Client: My target is a bacterial SRPBCC family protein: MRQHEFTVDLPHSARRLWALFQRYDLWKEYAPAVLDVEIVYPGDAEGNGLLRRVVYPLPLGRRGESFELVKNVRANQGYDYVMLRTGLSGSMTLEPLGPNRTRLRFRETFHMTKPWLRWLEGPIYRFINKKNEESMRGAAAWLSAHLEFRPDLIDPS

The starting design is an 85-residue minibinder: MDEELKEYLKKVIKPFIKKANKIIDSDDEDEKEEFKILSEAAIAIFYVIIGDLSKINLKKLKKYKTPEEMADNPSKFKKDVFKED

Structure prediction before any mutation:
Amino acid sequence: MRQHEFTVDLPHSARRLWALFQRYDLWKEYAPAVLDVEIVYPGDAEGNGLLRRVVYPLPLGRRGESFELVKNVRANQGYDYVMLRTGLSGSMTLEPLGPNRTRLRFRETFHMTKPWLRWLEGPIYRFINKKNEESMRGAAAWLSAHLEFRPDLIDPS
Amino acid sequence: MDEELKEYLKKVIKPFIKKANKIIDSDDEDEKEEFKILSEAAIAIFYVIIGDLSKINLKKLKKYKTPEEMADNPSKFKKDVFKED
Repeated sequence: MRQHEFTVDLPHSARRLWALFQRYDLWKEYAPAVLDVEIVYPGDAEGNGLLRRVVYPLPLGRRGESFELVKNVRANQGYDYVMLRTGLSGSMTLEPLGPNRTRLRFRETFHMTKPWLRWLEGPIYRFINKKNEESMRGAAAWLSAHLEFRPDLIDPS
Repeated sequence: MDEELKEYLKKVIKPFIKKANKIIDSDDEDEKEEFKILSEAAIAIFYVIIGDLSKINLKKLKKYKTPEEMADNPSKFKKDVFKED
């Protein structure tokens, strides 16, 4: 089992980034790590219990899929997710550094389930991590190109 | 797709999600195994709801009425319901 963490600083507020992240329909527009996303269960009003299928790229033109249960949603601050079947987890957090600057932090577990493939975990994890970082910078670029985008805040009640 | 079936499956998947949320962070090995079994059932239902029937045998899935029936013999459930390439 391998766990990793990385950060990226983005030139936008946590509120704008969070609002964009709630737009699952836009993910594949800006995120190279997302080839497709489908929501089967939307969760409660805060988004807890949301079940999503994410199709992502793998090296050599291959594809993976991940069925993810979203939990511990903290509006404008982050959420956790757990991959079905394996129980492996990840988290994303947004730390405001200023009115137009946010530190995004990912902590993510990666694990090849077949023992004979575990020596490939390093290269595959680096590929996935690069795609995730490109996706977060893609989100920032998308927001810079769409100044008209206004956050839809989730009604707290 | 049959809209009555979709609505039925959405009702079935809701308790799966609720149960999974309760046990997802458990250190109990029995609950970890239960989470994996519930996850297989949820994924099968997910494929039906999104209309990707290439991955499942819908006729055999319909023979299971509850999560408990699916969990009674997890290996049989997986073999019956998920198509292998």

Where does it sit?

Consultant: Its first two helices lie across the target's strands, around Val40, Tyr41, Phe67, Leu69 and Val82, and reach loop residues Leu84 and Arg85. The target's charged Glu38, Arg53, Glu65 and Lys71 are also at this site. Every structure and outcome here is computed, and none is measured.

Client: Binder Phe35, in helix 2, rests on target Val82, Leu84 and Gly87. Does F35H strengthen predicted binding to the target?

Consultant: No, it gets much weaker, with no reliable pose. Histidine is smaller and more polar, which probably suits this hydrophobic patch poorly.

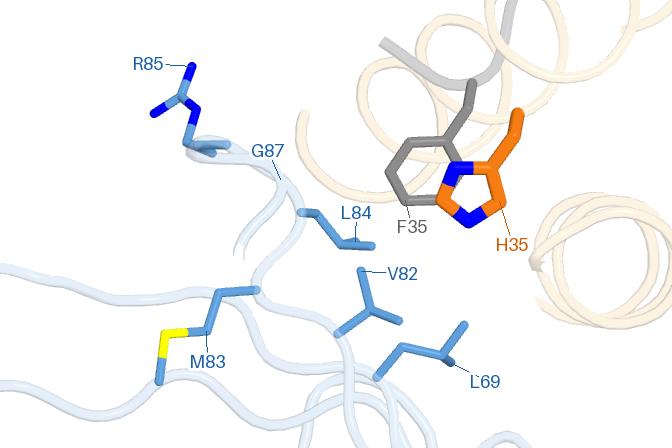
F35H near target Val82, Leu84 and Gly87, with the old side chain gray, the new one orange and target residues blue. In every panel, a dashed line is a polar contact in that particular model; the text follows the consensus of the predictions, so the two can differ.

Client: Binder Ser39 touches target Leu84 and hydrogen-bonds to the backbone of Arg85. Does the S39G variant show enhanced predicted affinity?

Consultant: No, it is diminished, and the placement becomes uncertain. Glycine has no side chain for either contact and may loosen helix 2.

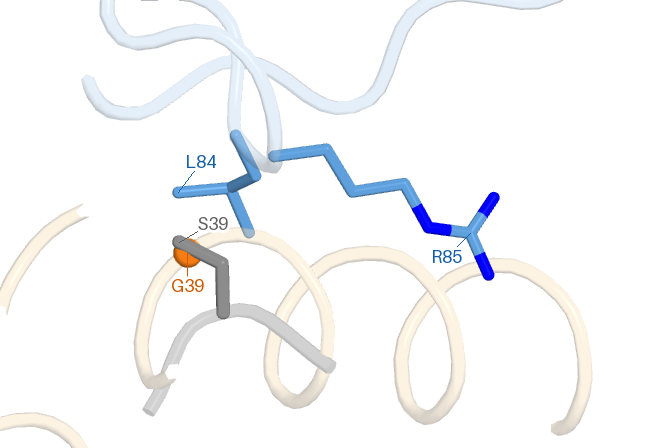
S39G, laid onto the earlier pose, beside target Leu84 and Arg85.

Client: Binder Ile24, in the loop after helix 1, meets target Lys71 and Val82. Determine whether modelled binding rises after I24D.

Consultant: It falls sharply, leaving no trustworthy pose. Burying a charge against valine likely costs more than the nearby lysine can repay.

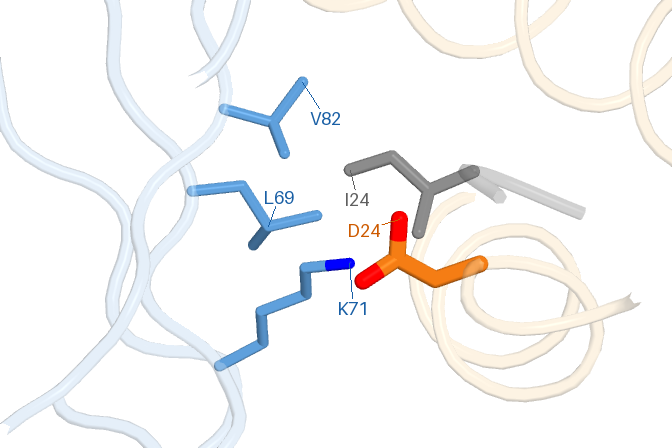
I24D, laid onto the earlier pose, near target Leu69, Lys71 and Val82.

Client: Binder Ile17, in helix 1, lies against target Tyr41, Gly49 and Leu69. Does I17T strengthen predicted binding?

Consultant: No, it weakens, and the pose is unclear. Threonine probably fills less space and brings a hydroxyl into a nonpolar contact.

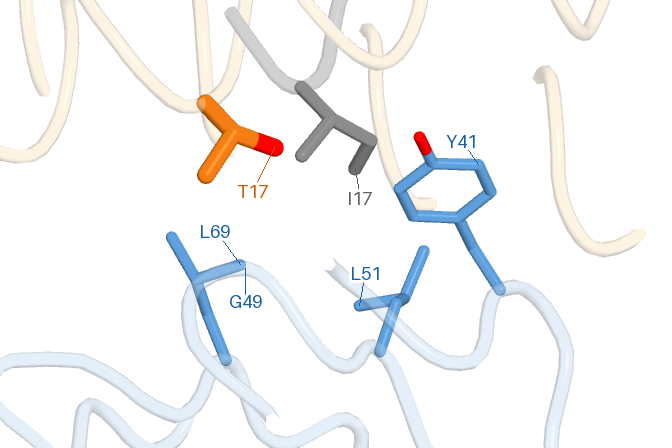
I17T among target Tyr41, Gly49, Leu51 and Leu69.

Client: Binder Lys18 has no lasting target contact. Is K18Q expected to enhance affinity?

Consultant: No, predicted affinity is greatly diminished, with no dependable pose. The contacts don't explain why.

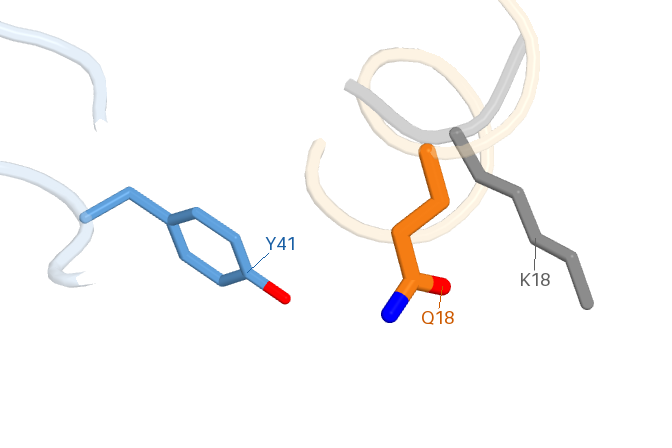
K18Q, laid onto the earlier pose, near target Tyr41.

Client: Binder Lys11 and Asp27 lack steady contacts, while Ile50 grazes target Glu38, Val40 and Arg53. Does computed binding rise after K11A, D27K and I50K?

Consultant: It stays about flat, so the starting design remains the reference for comparison. Binder Lys50 forms a salt bridge with target Glu38, and binder Asn21 settles on target Leu69; the other new residues make no steady contact. An exposed salt bridge may add little, since water already satisfies both charges.

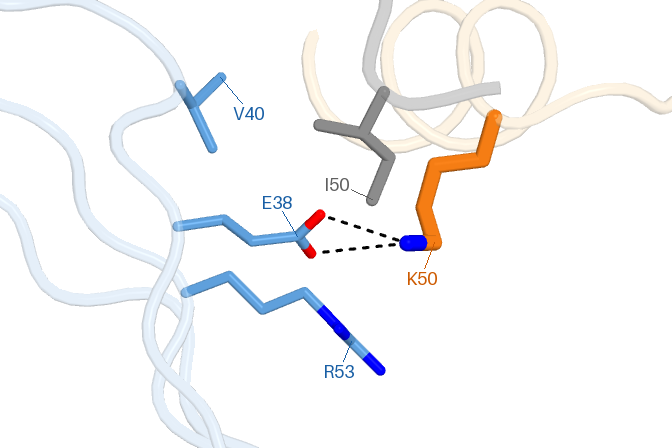
I50K near target Glu38, Val40 and Arg53.

Client: Take K18Q, N21H and I24V together. Binder Lys18 has no steady partner, Asn21 brushes target Gly49, Leu69 and Lys71, and Ile24 meets target Lys71 and Val82. Do they strengthen predicted binding?

Consultant: Yes, greatly, and this variant becomes the reference. Binder Gln18 lies against target Tyr41 and hydrogen-bonds to it, His21 covers target Asn48, Gly49 and Leu69, and Val24 sits on target Leu69 and Val82. Some contacts go, including binder Ser39's hydrogen bond. Helix 1 and its loop probably fit the strands better, but no single mutation can take the credit. Since K18Q alone fares badly, its effect seems to depend on its neighbors.

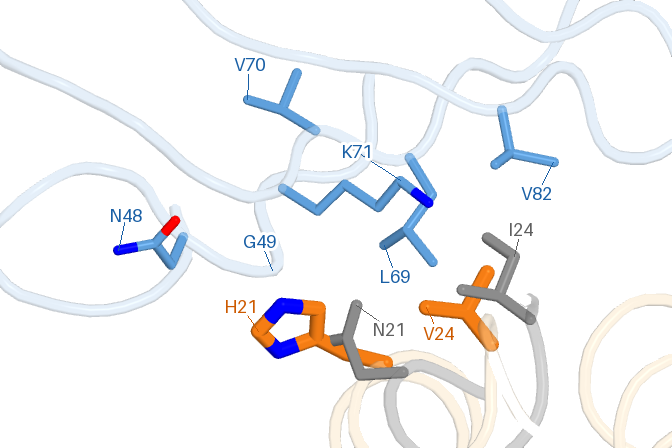
N21H and I24V near target Asn48, Gly49, Leu69, Lys71 and Val82.

Client: Binder Ile13 now only skims target Val40. Does I13G show enhanced predicted affinity over this reference?

Consultant: No, it is much diminished. Gly13 has no steady target contact, although helix 2 and the binder's tail gain some. Losing so light a touch hardly explains it; glycine may instead destabilize helix 1.

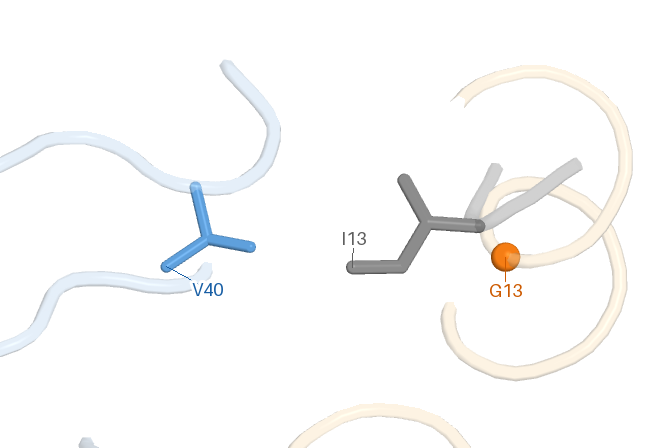
I13G beside target Val40.

Client: Binder Lys10 has no steady partner, Phe35 now rests on target Leu69 and Leu84, and Tyr47 hydrogen-bonds to target Glu65 while leaning on Phe67. Determine whether modelled binding rises after K10E, F35H and Y47E.

Consultant: It falls steeply, with no reliable placement. F35H is already harmful alone in the starting design, and binder Glu47 could repel target Glu65, but the effects can't be separated.

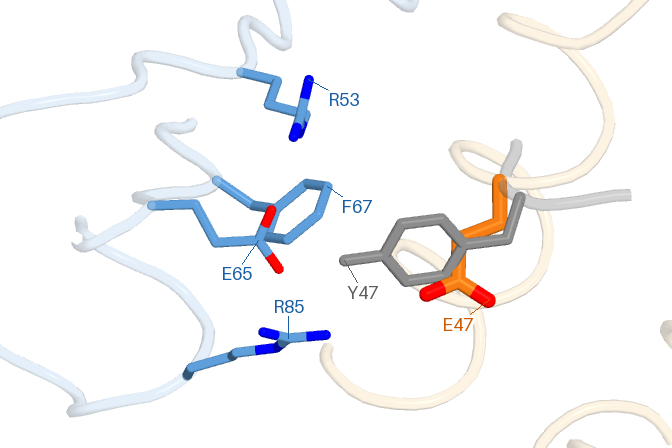
Y47E near target Arg53, Glu65, Phe67 and Arg85.

Client: Does Y47K alone, replacing that tyrosine against target Glu65 and Phe67, strengthen predicted binding?

Consultant: No, it gets far weaker, and the pose shifts. Binder Lys47 forms a salt bridge with target Glu65 and still touches Phe67, but comes close to the positive Arg85. That repulsion and the missing ring probably outweigh the new pairing.

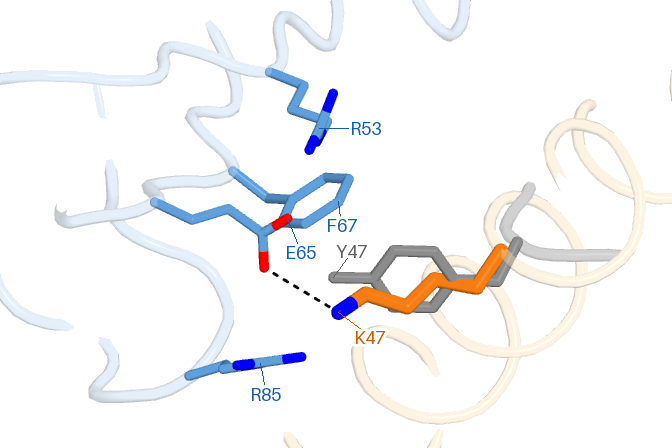
Y47K near target Glu65, Phe67 and Arg85.

Client: Binder Ala20 grazes target Leu69, Asp25 forms a salt bridge with target Lys71, and Tyr47 meets target Glu65 and Phe67. Do A20F, D25N and Y47N enhance computed affinity?

Consultant: No, it is greatly diminished, and the pose is uncertain. In the binder, Phe20 may crowd the interface, Asn25 lacks the charge and Asn47 lacks the ring and reach. Any could contribute.

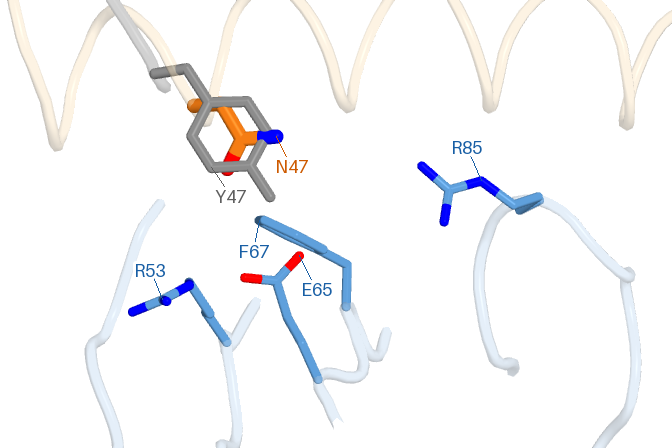
Y47N near target Arg53, Glu65, Phe67 and Arg85.

Client: Binder Ile43 nestles against target Phe67, Leu84 and Arg85. Does predicted binding rise after I43Q?

Consultant: It drops a long way, with no convincing pose. A polar amide likely pays to shed water here and finds few partners against phenylalanine and leucine.

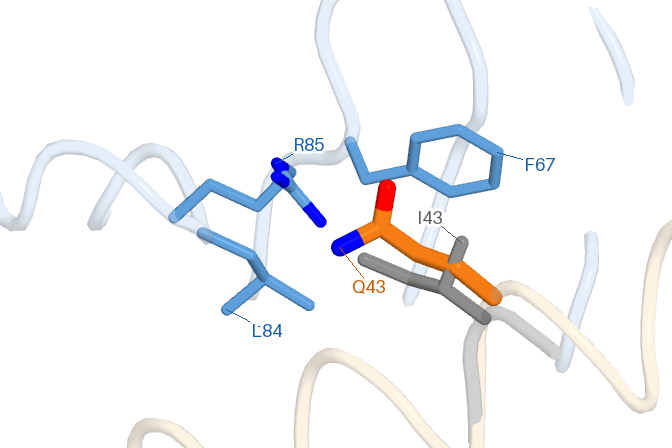
I43Q among target Phe67, Leu84 and Arg85.

Client: Binder Lys62, in helix 3, makes no steady target contact. Does K62Y strengthen predicted binding?

Consultant: Yes, it does, and this becomes the reference. Tyr62 has no steady target contact either, so the interface doesn't explain the gain. It might support the binder's own fold.

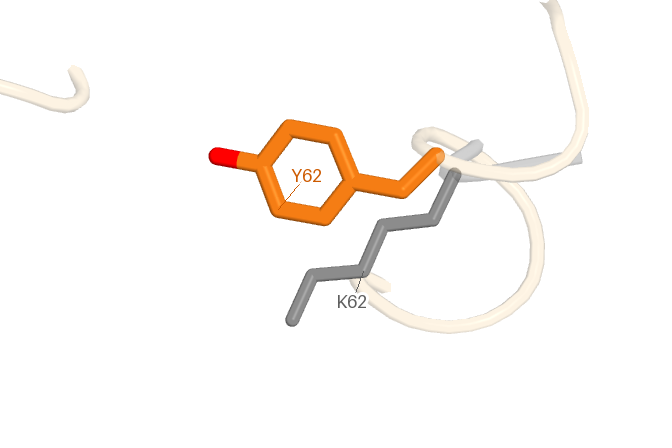
K62Y, with no target residue close enough to be drawn.

Client: Binder Gln18 engages target Tyr41, His21 covers target Asn48, Gly49 and Leu69, and Tyr62 lies away from the target. Does a variant with Q18K, H21Q and Y62K show enhanced predicted affinity?

Consultant: No, it is much diminished. Binder Lys18 loses target Tyr41, Gln21 keeps target Gly49 and Leu69 but not Asn48, and Lys62 stays out of contact. Binder Val24 also leaves target Leu69, while Glu40 gains a salt bridge with target Arg85. A looser helix 1 contact is a plausible cause, though the helpful K62Y is undone too.

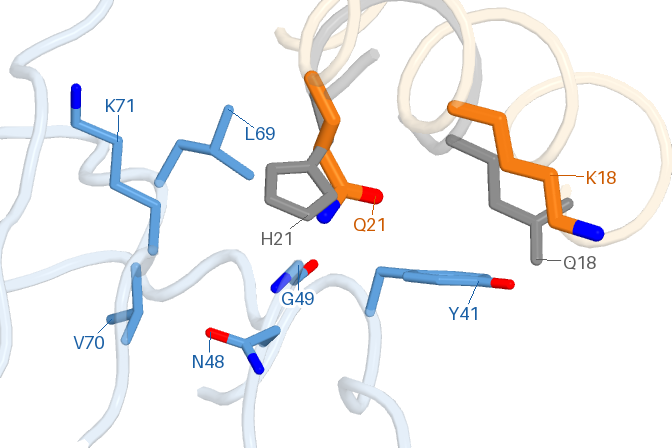
H21Q and Q18K near target Tyr41, Asn48, Gly49 and Leu69.

Client: Binder Gln18 hydrogen-bonds to target Tyr41, Asp25 pairs with target Lys71, and Phe46 spans target Glu38, Val40, Arg53 and Phe67. Determine whether modelled binding rises after Q18N, D25E and F46M.

Consultant: It falls sharply. Binder Asn18 loses target Tyr41, perhaps for lack of reach, while Glu25 keeps the salt bridge. Binder Met46 touches target Val40, Leu51, Arg52 and Phe67, and binder His21 and Val24 move from target Leu69 to Lys71. The packing seems to suffer in several places, so no one mutation can be blamed.

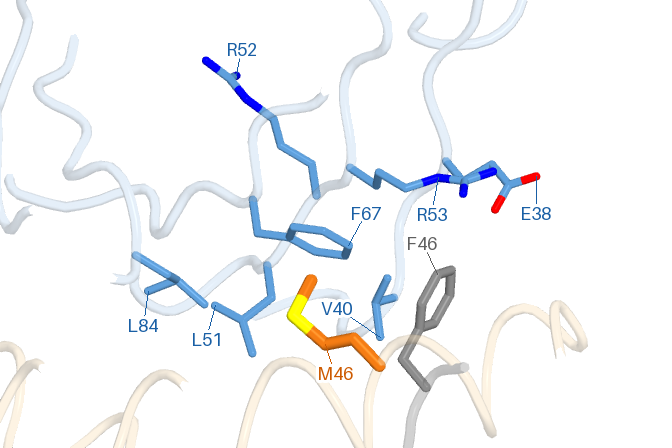
F46M near target Glu38, Val40, Leu51, Arg52, Arg53 and Phe67.

Client: In this reference, binder Tyr47 hydrogen-bonds to both target Glu65 and Arg85 and leans on Phe67. Does Y47W strengthen predicted binding?

Consultant: No, it gets much weaker. Binder Trp47 lies against target Arg53 and Phe67 but loses the hydrogen bonds, and binder Gln18 no longer packs against target Tyr41. A ring alone seems insufficient: tyrosine also offers an uncharged hydroxyl that can both donate and accept.

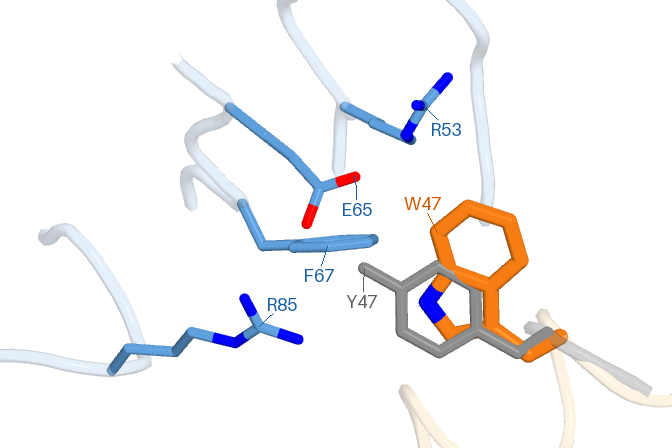
Y47W near target Arg53, Glu65, Phe67 and Arg85.

Client: Binder Ile17 now sits on target Tyr41 and Leu51. Is I17M expected to enhance affinity?

Consultant: No, predicted affinity is greatly diminished. Binder Met17 keeps both partners, but binder Gln18 loses target Tyr41 and His21 loses target Leu69. Binder Glu40 gains a salt bridge with target Arg85. Since threonine also fares worse here, isoleucine's particular size and nonpolar shape probably help seat helix 1.

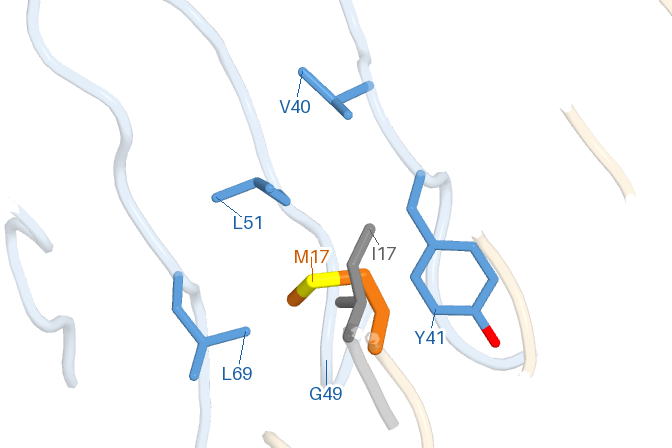
I17M near target Val40, Tyr41, Leu51 and Leu69.

Client: Which design comes out best overall?

Consultant: The one carrying K18Q, N21H, I24V and K62Y. It has a confidently modelled interface and is predicted to bind far better than the start. Its sequence is: MDEELKEYLKKVIKPFIQKAHKIVDSDDEDEKEEFKILSEAAIAIFYVIIGDLSKINLKKLYKYKTPEEMADNPSKFKKDVFKED

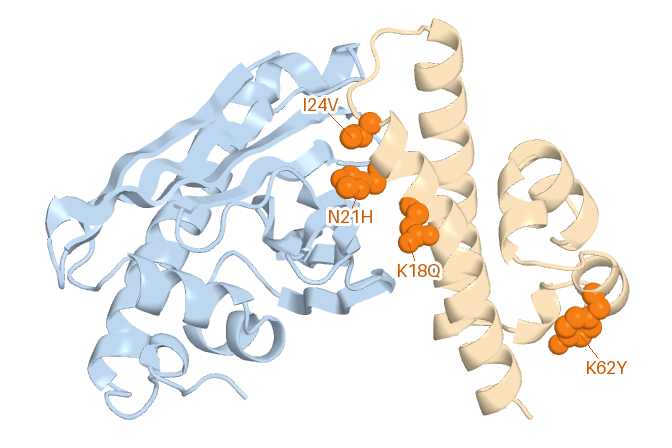
The whole final complex, with the target pale blue, the binder pale orange and side chains that differ from the start as orange spheres.

Client: So what does this target want from a binder?

Consultant: The predictions favor well-fitted nonpolar side chains: binder Ile17 on target Tyr41 and Leu51, Val24 on target Leu69 and Val82, Phe35 on target Leu84, and Ile43 on target Phe67, Leu84 and Arg85. Binder Phe46 covers target Val40 and Phe67, though it is never changed alone.

They also favor precisely placed polar groups, notably binder Tyr47 between target Glu65 and Arg85. Binder Gln18 at target Tyr41 and His21 over target Asn48, Gly49 and Leu69 help as a set with Val24. Binder Asp25 pairs with target Lys71, although its own contribution is not isolated, and Tyr62 appears to help indirectly.

The predictions discourage polar or charged substitutes at the nonpolar contacts, glycine at binder positions 13 and 39, and methionine at 17. They also argue against giving up Tyr47, whether for a larger ring or for a salt bridge.